The target is phosphatidylinositol-3,4,5-trisphosphate 3-phosphatase from the yeast Ogataea, and the sequence used here may be a single domain of it. The site combines helices bearing aromatic, aliphatic and basic side chains with an exposed strand edge.

Target sequence: MMLPAPGKYSTVIHSRKLDLSYILPNLAACSGPTDNKAKVCANHIVDLVEALNRNHGKSNWMIVNLREEKVGYDPSLVTDNGGEFLYRPFKDHSPIPLFSLLETIVKIEEFLQQSPNNVVVVHCKHGKGRTGSIIVAYLMFKFGLCFREANAVFQERRRAFRTGITIQSQIRYMHYFEFFLQDKKRQQFYRQLLKSEFRAIDVKIRIVNPSRSLLDNAKDMLVTINGEKACSQEVENMQLTYYCPVSCEPDMVVQFNFNLNSILQGLGRVWINVIMEYKYQYLASKQSFNYFERPKSKVKKNPTQVAHCVITIPWSELDGFKGTKNKGVKLLECVEIEFTATLKNTEDIVSIQRQVALAGMLGMKK

Starting minibinder, 67 residues: KKVSELSDEEYQAVRDFFVELFIADVPEGATITVKMTPSDDDKALYVNLTITENGKKHKFKFIVDLS

The predicted pose of the binder on its target:
Amino acid sequence: MMLPAPGKYSTVIHSRKLDLSYILPNLAACSGPTDNKAKVCANHIVDLVEALNRNHGKSNWMIVNLREEKVGYDPSLVTDNGGEFLYRPFKDHSPIPLFSLLETIVKIEEFLQQSPNNVVVVHCKHGKGRTGSIIVAYLMFKFGLCFREANAVFQERRRAFRTGITIQSQIRYMHYFEFFLQDKKRQQFYRQLLKSEFRAIDVKIRIVNPSRSLLDNAKDMLVTINGEKACSQEVENMQLTYYCPVSCEPDMVVQFNFNLNSILQGLGRVWINVIMEYKYQYLASKQSFNYFERPKSKVKKNPTQVAHCVITIPWSELDGFKGTKNKGVKLLECVEIEFTATLKNTEDIVSIQRQVALAGMLGMKK
Amino acid sequence: KKVSELSDEEYQAVRDFFVELFIADVPEGATITVKMTPSDDDKALYVNLTITENGKKHKFKFIVDLS
């Protein structure tokens, strides 16, 4: 499928230039609008609404707002004035939860398919990382681009922010979605799988080859999962090991915090999808994917232990590893995360298997 | 709910689900085996899945919590 050129609609309204980029003729990105009339330099929601009505006509456009920290404007200014409004918030500098990503892409495609004149505008605060996650995923979904190609298109066509997606957990989630798209025969199974409530239990986190500075201050290092649960710590043989009995979400975030003078400083974090990592453990041993090449574990395993899911995250792949004046100083070689996936309820499993079996019998898809 | 309360259909559906998780990626000639055992309190089902390829084993553990 051929990738369309960027859209060529005017982004000027009342002599003010909007921060609005048409990545496709029917898909645009912008920085987060405001309804605060005192803000002179920001996109104003009334100007954006008027520009979209001028360019595309009433009822032919939808705004997707990803901004968790605040909506930024009264949504009725959109819905009462010719537009549709979809709210899909997620945290800044973080990936979108994987099922929410899929639902959002499906919703965008459904709206665009209702009319060839329809346009979707996606924004967060700056129209960059979070907005890029949605636009890059849509480009992969619609045009079969790989992540690198889709990210390059976004980088080129979103001129206000020319970096593309750079946060490692956002990239990881784009690769999860890229994998989902490659197995067309089993997309219904994966869709139901992503909807399921898989969680991690018996979480073990090993810091491999910590720096001397980190070791000397190990008492002040705290590890949390999904913003909660302090993990217990064990120090042995130049390793820091953390144990956490439970996770709360299918999309797990492990945060490494440092207690400095009774104030917690974020050192780094990593987001993973619990069940997708089981798949990638198996696939990584069999296929050469650049985005799945991870360092081998340097910690000897007890030969009688049963492997479940073990992920190795190098220092360079941690998100937001900040909190000291030594930003850019390597504090550890890698983090190894080990866990068992658990699923509540058999009803989802029975429903999934019935749908897969029916599809196979009818020769539709797997 | 307890493991002993699962119907044969429910039990087989659990096995088939975990097989389906990997089957598309398993090469011809490899095998998938699934062993399911109840927890001590009969409120969870431990699922141990093994993929055997050319004598090499890949093992995965899952838990189905029925409580």
């Amino acid at each position: 499928m051929m990738l369309p050129a960027p859209g060529k609609y005017s982004t000027v309204i009342h002599s003010r230039k909007l921060d609005l980029s048409y990545i496709l003729p029917n898909l645009a990105a912008c920085s987060g609008p405001t309804d605060n009339k005192a803000k002179v330099c920001a996109n104003h929601i009334v100007d954006l609404v008027e520009a979209l009505n001028r360019n595309h006509g009433k009822s032919n456009w939808m705004i997707v707002n990803l901004r968790e920290e605040k909506v930024g404007y009264d949504p009725s200014l959109v819905t009462d004035n010719g537009g549709e409004f979809l709210y899909r918030p997620f945290k800044d500098h973080s990936p979108i939860p994987l099922f929410s990503l899929l639902e959002t892409i499906v919703k965008i495609e459904e709206f665009l398919q209702q009319s060839p004149n329809n346009v979707v505008v996606v924004h967060c605060k700056h129209g960059k990382g979070r907005t890029g996650s949605i636009i890059v995923a849509y480009l992969m979904f619609k045009f079969g681009l790989c992540f690198r190609e889709a990210n390059a298109v976004f980088q080129e066509r979103r001129r206000a922010f020319r970096t593309g997606i750079t946060i490692q957990s956002q990239i990881r989630y784009m690769h999860y979605f890229e994998f989902f798209l490659q197995d067309k025969k089993r997309q219904q199974f994966y869709r139901q799988l992503l909807k399921s409530e898989f969680r991690a239990i018996d979480v073990k986190i090993r810091i491999v080859n910590p720096s001397r500075s980190l070791l000397d201050n190990a008492k002040d290092m705290l590890v949390t999962i999904n913003g909660e649960k302090a993990c217990s710590q064990e120090v042995e043989n130049m390793q820091l090991t953390y144990y956490c009995p439970v996770s709360c979400e299918p999309d797990m975030v492990v945060q490494f915090n440092f207690n400095l003078n009774s104030i917690l400083q974020g050192l780094g974090r990593v987001w993973i999808n619990v069940i997708m990592e089981y798949k990638y453990q198996y696939l990584a041993s069999k296929q050469s994917f650049n985005y799945f090449e991870r360092p081998k574990s340097k910690v000897k395993k007890n030969p009688t232990q049963v492997a479940h899911c073990v992920i190795t995250i190098p220092w360079s792949e941690l998100d937001g590893f900040k909190g000291t004046k030594n930003k850019g100083v390597k504090l550890l070689e890698c983090v190894e995360i080990e866990f068992t996936a658990t699923l509540k309820n058999t009803e989802d499993i029975v429903s999934i298997q019935r749908q897969v079996a029916l599809a196979g019998m009818l020769g539709m898809k797997k | 709910k307890k493991v002993s309360e699962l119907s044969d259909e429910e039990y087989q559906a659990v096995r088939d689900f975990f097989v389906e998780l990997f089957i598309a990626d398993v090469p011809e000639g490899a095998t998938i085996t699934v062993k399911m055992t109840p927890s001590d309190d009969d409120k969870a089902l431990y699922v141990n899945l093994t993929i055997t390829e050319n004598g090499k084993k890949h093992k995965f553990k899952f838990i189905v919590d029925l409580s």

The binder's first helix lies against target residues that include Arg186, Phe198, Tyr282 and Ile349, while its third strand pairs with the target backbone at Ala341 and Leu343. Nothing here comes from measurement: structures and outcomes alike are computed. Each step makes one or more swaps in the reference, the best design so far, and is judged against it.

## Step 1: p.Asp65Lys

Binder Asp65, in the third strand, makes backbone hydrogen bonds with target Leu343 and Asn345 and rests against Lys344. The binder is modified through p.Asp65Lys, and its predicted affinity falls. The variant cannot be placed reliably on the target, but a positive charge next to Lys344 is a plausible cause. The starting design remains the reference.

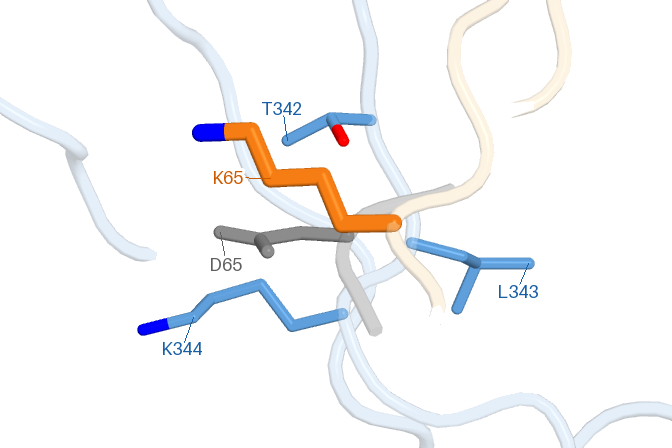
The p.Asp65Lys swap beside target Thr342, Leu343 and Lys344, with the old side chain gray, the new one orange and target residues blue. Dashes in these pictures mark polar contacts in a single prediction; a bond that most other predictions lack is treated as absent in the text.

## Step 2: p.Phe17Val and p.Ala24Pro

In the binder's helix, Phe17 touches target Phe189, Leu193, Phe198, Ile349, Ile352 and Gln353, and Ala24 touches target Arg186. The double variant is a keeper, predicted to bind far better, and both swaps pass into the new reference.

Val17 retains target Ile349, Ile352 and Gln353, and Pro24 stays against Arg186. Nearby, binder Ala13 gains contact with target Gln353, and binder Glu20 with Val356, although some contacts elsewhere are lost. A smaller residue at 17 may let the helix seat more comfortably, but this step cannot divide the credit between the swaps.

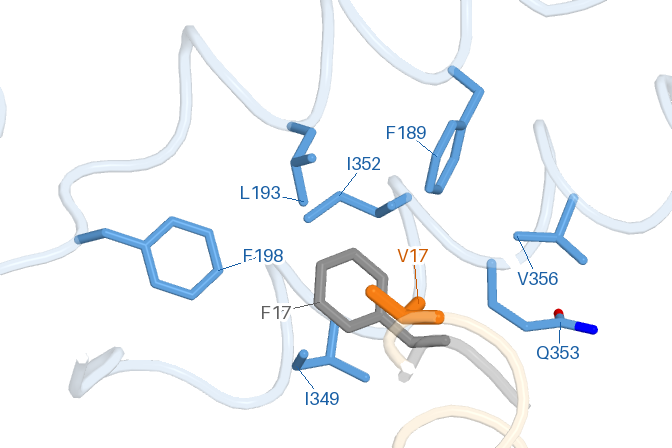
The p.Phe17Val swap among target Phe189, Leu193, Phe198, Ile349, Ile352 and Gln353.

## Step 3: p.Lys61Ser

Binder Lys61, in the third strand, lies against target Thr340 and hydrogen bonds through its backbone to Tyr278. With p.Lys61Ser, the binder is predicted to hold the target less firmly, so lysine stays. Serine keeps the Tyr278 bond and adds hydrogen bonds to target Ala307, but loses Thr340. The new bonds apparently do not repay the packing of the longer side chain.

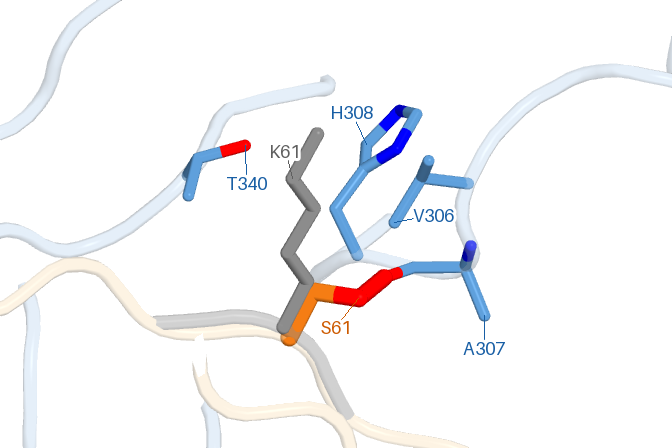
The p.Lys61Ser swap near target Val306, Ala307, His308 and Thr340.

## Step 4: p.Val17Phe

This swap restores the original ring in place of binder Val17, which touches target Ile349, Ile352 and Gln353. The variant probably binds far worse, according to the prediction, and is set aside. No dependable bound arrangement emerges. Since Pro24 is still present, the comparison shows that valine matters in this background, perhaps because phenylalanine crowds the site.

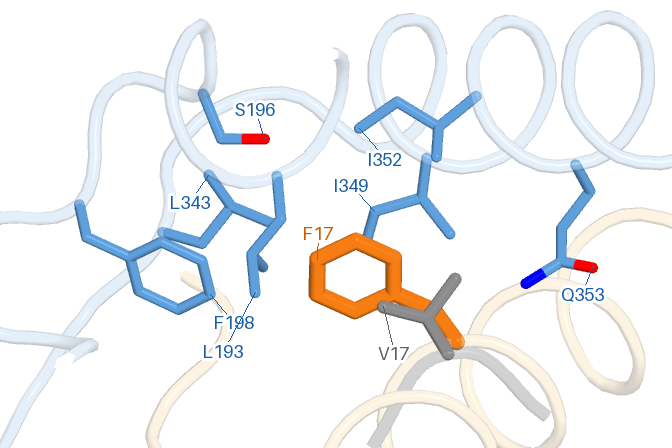
The p.Val17Phe swap with target Leu193, Phe198, Leu343, Ile349, Ile352 and Gln353.

## Step 5: p.Phe18Glu and p.Asp65Trp

Binder Phe18 meets target Phe198 from the helix, while binder Asp65 pairs with the backbone of target Leu343 and touches Lys344. The variant is expected to show much weaker binding than the reference and is discarded. Its position on the target is uncertain. Either a charge facing an aromatic ring or a bulky replacement for the acid beside Lys344 could be responsible.

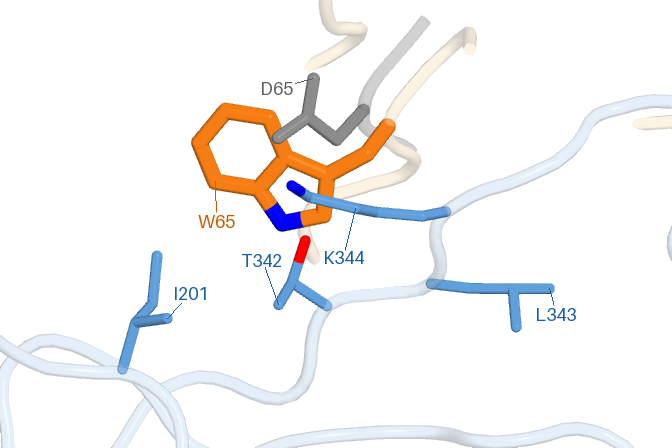
The p.Asp65Trp swap, laid onto the earlier design's pose, near target Ile201, Thr342, Leu343 and Lys344.

## Step 6: p.Glu20Ile and p.Ile23Glu

On the binder's helix, Glu20 forms a salt bridge with target Arg186 and lies against Phe189 and Val356. Binder Ile23 only grazes target Arg186 and Lys365. Through these swaps, predicted affinity falls steeply, and the reference stands.

Ile20 keeps the nonpolar contacts but loses Arg186, which Glu23 scarcely reaches. Moving the acid along the helix thus fails to rebuild the salt bridge, a likely part of the loss, although neither swap is tested alone.

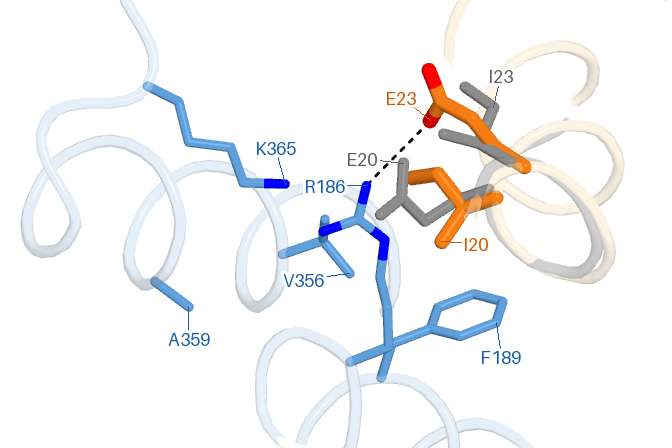
The p.Glu20Ile and p.Ile23Glu swaps near target Arg186, Phe189, Val356 and Lys365.

## Step 7: p.Asp16Phe and p.Phe60Leu

Binder Asp16, in the helix, lightly brushes target Gln353 and Val356. Binder Phe60, in the third strand, sits against target Tyr278, Tyr282 and His308. This variant is one to drop, predicted to bind far worse. It has no trustworthy pose to inspect. Removing a ring from aromatic surroundings may be costly, but the effect is entangled here with the change at 16.

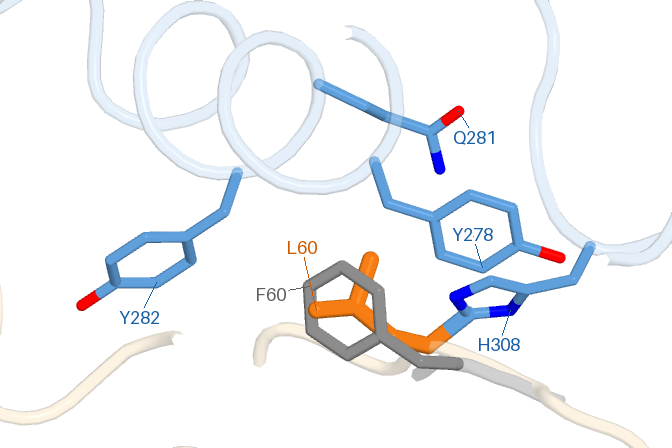
The p.Phe60Leu swap beside target Tyr278, Gln281, Tyr282 and His308.

## Step 8: p.Phe18His

Binder Phe18, the partner of target Phe198, now changes alone. With p.Phe18His, the modelled binder holds the target much less firmly, and the swap is not kept. The complex is too uncertain to yield contacts. Histidine is aromatic but smaller and more polar, which suggests that simply having a ring is not enough at this nonpolar patch.

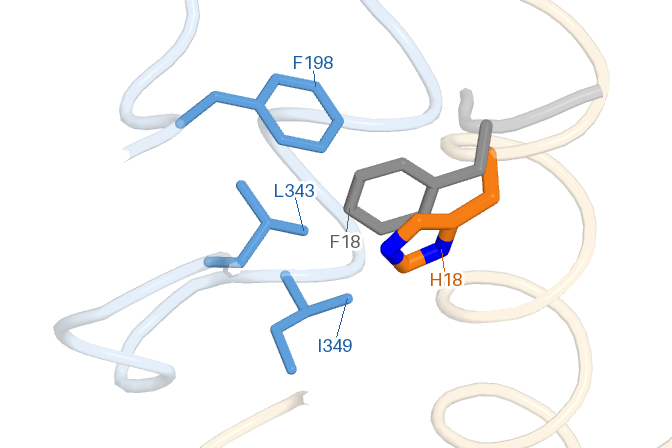
The p.Phe18His swap facing target Phe198, Leu343 and Ile349.

## Step 9: p.Phe18Met and p.His58Val

Binder Phe18 touches target Phe198, and binder His58, in the third strand, touches target Tyr282 and hydrogen bonds to His308. By prediction, the variant probably binds far worse, leaving the reference unchanged.

Met18 still reaches Phe198, but Val58 only skims target Tyr282, Ser285 and Ala307. Binder Glu53 also loses its salt bridge to target Lys286. Each swap removes a flat ring, and either could loosen the fit.

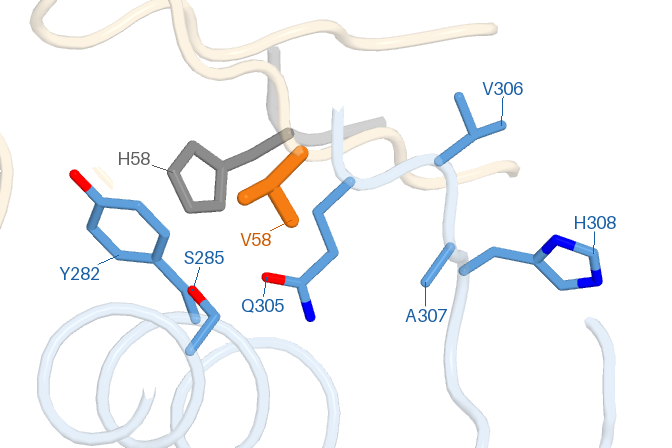
The p.His58Val swap near target Tyr282, Ser285, Ala307 and His308.

## Step 10: p.Phe18Lys and p.Lys56Ser

Binder Phe18 rests on target Phe198, whereas binder Lys56 makes only glancing contact with target Pro303 and Thr304. Much weaker binding than the reference is expected of this variant, and neither swap is retained. No clear binding mode is found. A charge at 18 is the likelier cause, given the sensitivity seen in step 8, though Ser56 may contribute.

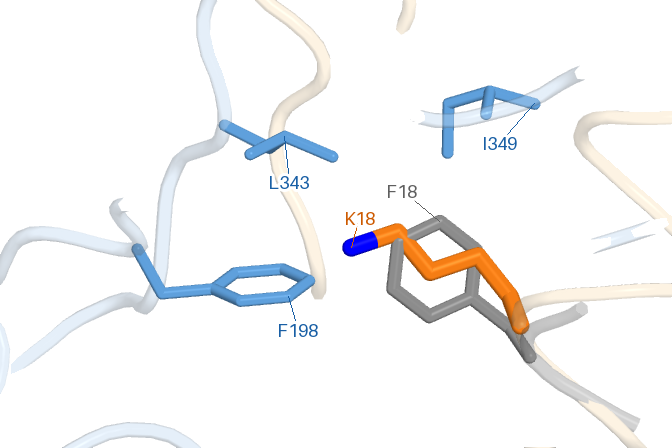
The p.Phe18Lys swap, laid onto the earlier design's pose, with target Phe198, Leu343 and Ile349.

## Step 11: p.Ile51Arg

Binder Ile51 reaches from the second strand to target Tyr282. When the binder is modified through p.Ile51Arg, its computed affinity falls sharply, so isoleucine stays. The variant has no well-defined placement. Several binder side chains gather around Tyr282, and a long, charged arginine probably fits poorly among them.

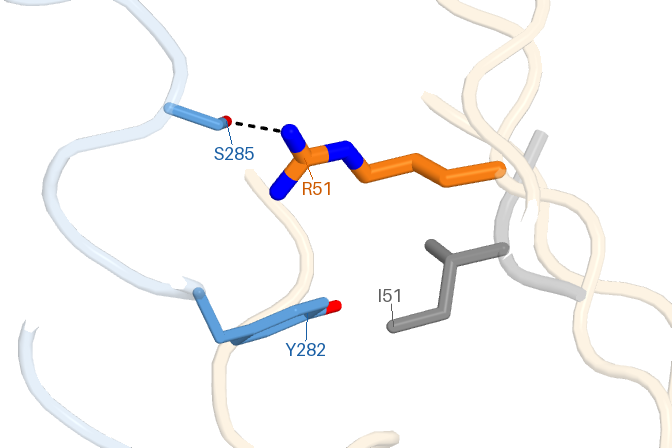
The p.Ile51Arg swap beside target Tyr282 and Ser285.

## Step 12: p.Phe60Leu

Binder Phe60, which contacts target Tyr278, Tyr282 and His308, is replaced this time with Asp16 intact. The variant is dropped, as it is predicted to bind far worse. Its contacts cannot be read with confidence, but this swap alone suffices for a large loss like that of step 7. Leucine is also hydrophobic, so the ring's size and flat face seem to be what count.

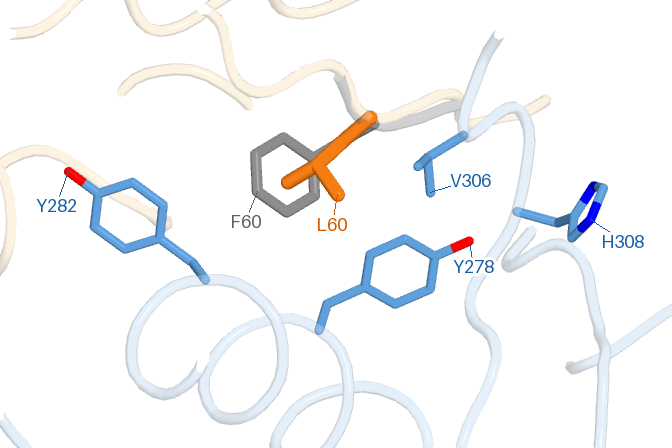
The p.Phe60Leu swap with target Tyr278, Tyr282, Val306 and His308.

## Step 13: p.Val17Phe and p.Leu21Phe

Binder Val17 touches target Ile349, Ile352 and Gln353. A helical turn away, Leu21 touches target Ile275 and makes a backbone hydrogen bond to Lys279. With both swaps, the binder is predicted to hold the target far less firmly, and the reference is kept.

Both rings reach target Phe189, with Phe17 adding Leu343 and Phe21 adding Leu193. However, position 21 gives up its former partners, and binder Phe18 loses target Phe198. The extra bulk appears to displace useful contacts, consistent with step 4.

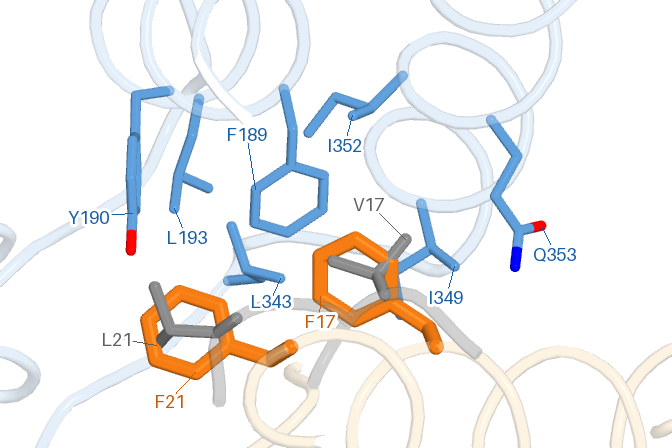
The p.Val17Phe and p.Leu21Phe swaps among target Phe189, Tyr190, Leu193, Leu343, Ile349 and Ile352.

## Step 14: p.Phe22Arg

Binder Phe22, in the helix, nestles against target Tyr278 and Tyr282. The p.Phe22Arg variant probably binds far worse, as computed, and is not carried forward. How it would sit is unresolved. As at position 51, the likely cost is exchanging nonpolar packing near the tyrosines for a charge that prefers water.

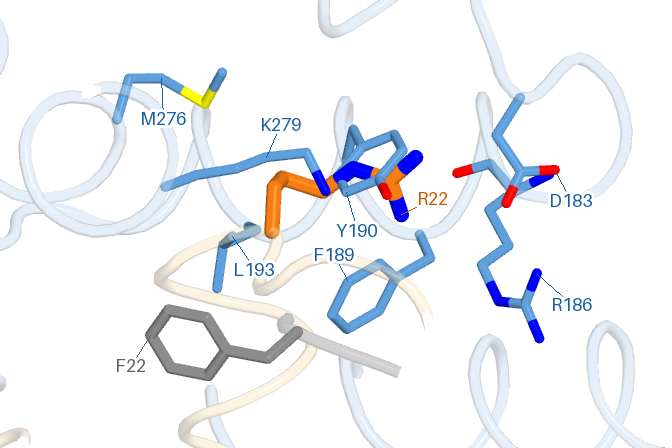
The p.Phe22Arg swap, laid onto the earlier design's pose, with target Asp183, Arg186, Phe189, Tyr190, Met276 and Lys279.

## Step 15: p.Leu6Val

Binder Leu6 lies in a loop and has no lasting contact with the target. The variant is expected to show far weaker binding than the reference, so leucine remains.

Val6 just brushes target Thr346, and binder Glu10 gains a hydrogen bond to that residue. Farther along the helix, binder Glu20, Leu21 and Phe22 lose target Val356, Ile275 and Tyr278, respectively. The contacts of position 6 itself do not explain the result; leucine may help position the helix from within the binder.

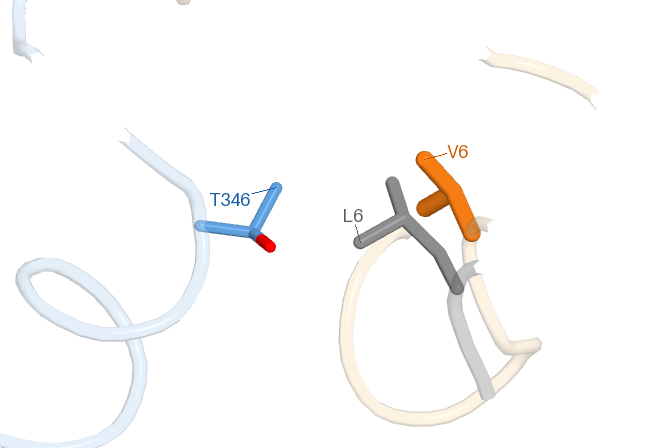
The p.Leu6Val swap near target Thr346.

## Step 16: p.His58Phe

Binder His58 leans on target Tyr282 and hydrogen bonds to His308. Through p.His58Phe, the binder's predicted affinity rises, and the variant becomes the reference.

Phe58 keeps Tyr282 and extends to target Ser285 and Lys286. The His308 bond disappears, as does the backbone bond from binder Leu21 to target Lys279. Broader packing by a larger, nonpolar ring seems to outweigh these losses, a reading that fits the sparse contact made by valine in step 9.

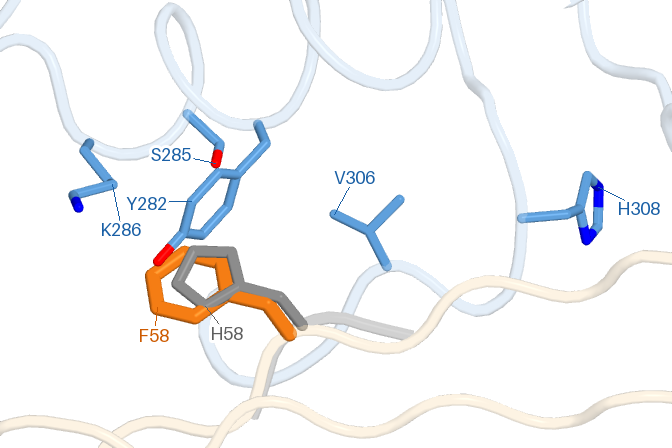
The p.His58Phe swap beside target Tyr282, Ser285, Lys286 and His308.

## Step 17: p.Phe62Ile

Binder Phe62, in the third strand, presses against target Ile275 and Tyr278. The p.Phe62Ile variant is one to discard, with far worse predicted binding.

Ile62 keeps Tyr278 and touches target Ala341 but no longer reaches Ile275. Binder Phe22 also loses Tyr278, and binder Lys59 loses its backbone pairing with target Val306. The shorter, branched side chain probably fills the space less well and unsettles its neighbors, despite some new contacts along the helix.

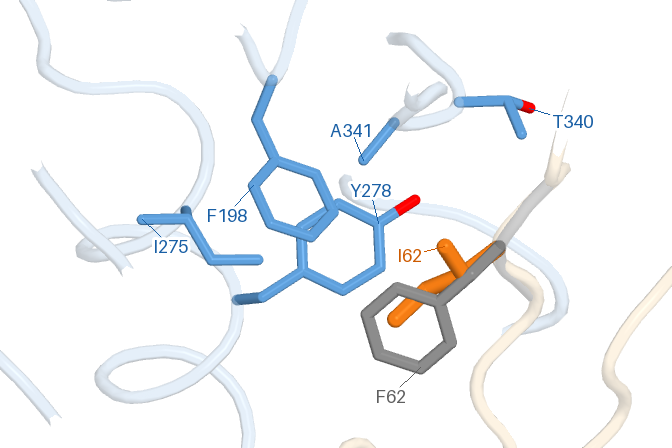
The p.Phe62Ile swap among target Phe198, Ile275, Tyr278, Thr340 and Ala341.

## What the target wants

The best design overall is that of step 16. It carries p.Phe17Val, p.Ala24Pro and p.His58Phe, and is predicted to bind far better than the start, with a confidently modelled interface.

Final sequence: KKVSELSDEEYQAVRDVFVELFIPDVPEGATITVKMTPSDDDKALYVNLTITENGKKFKFKFIVDLS

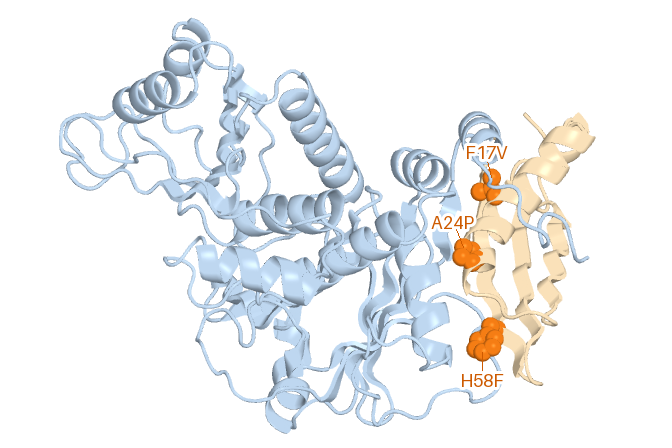
The final complex, with the target pale blue, the binder pale orange and side chains that differ from the start shown as orange spheres.

The predictions favor a nonpolar, largely aromatic surface around target Tyr278 and Tyr282, supplied by binder Phe22, Ile51, Phe58, Phe60 and Phe62. On the binder's helix, they favor phenylalanine at 18 against target Phe198 and a compact valine at 17 against Ile349 and Ile352. Pro24 accompanies that valine, but its own benefit is not established.

The polar framework consists of salt bridges from binder Glu20, Asp25 and Glu53 to target Arg186, Lys279 and Lys286, respectively, and backbone pairing of the third strand with target Val306, Ala341 and Leu343. Of those acids, only Glu20 is varied, and never alone. Within the strand, lysine is preferred to serine at 61, and aspartate to lysine at 65.

The predictions argue against charged or polar residues at the nonpolar contacts, aliphatic replacements for the rings at 60 and 62, a bulky ring at 17, and shortening binder Leu6 to valine, even though it lies outside the interface.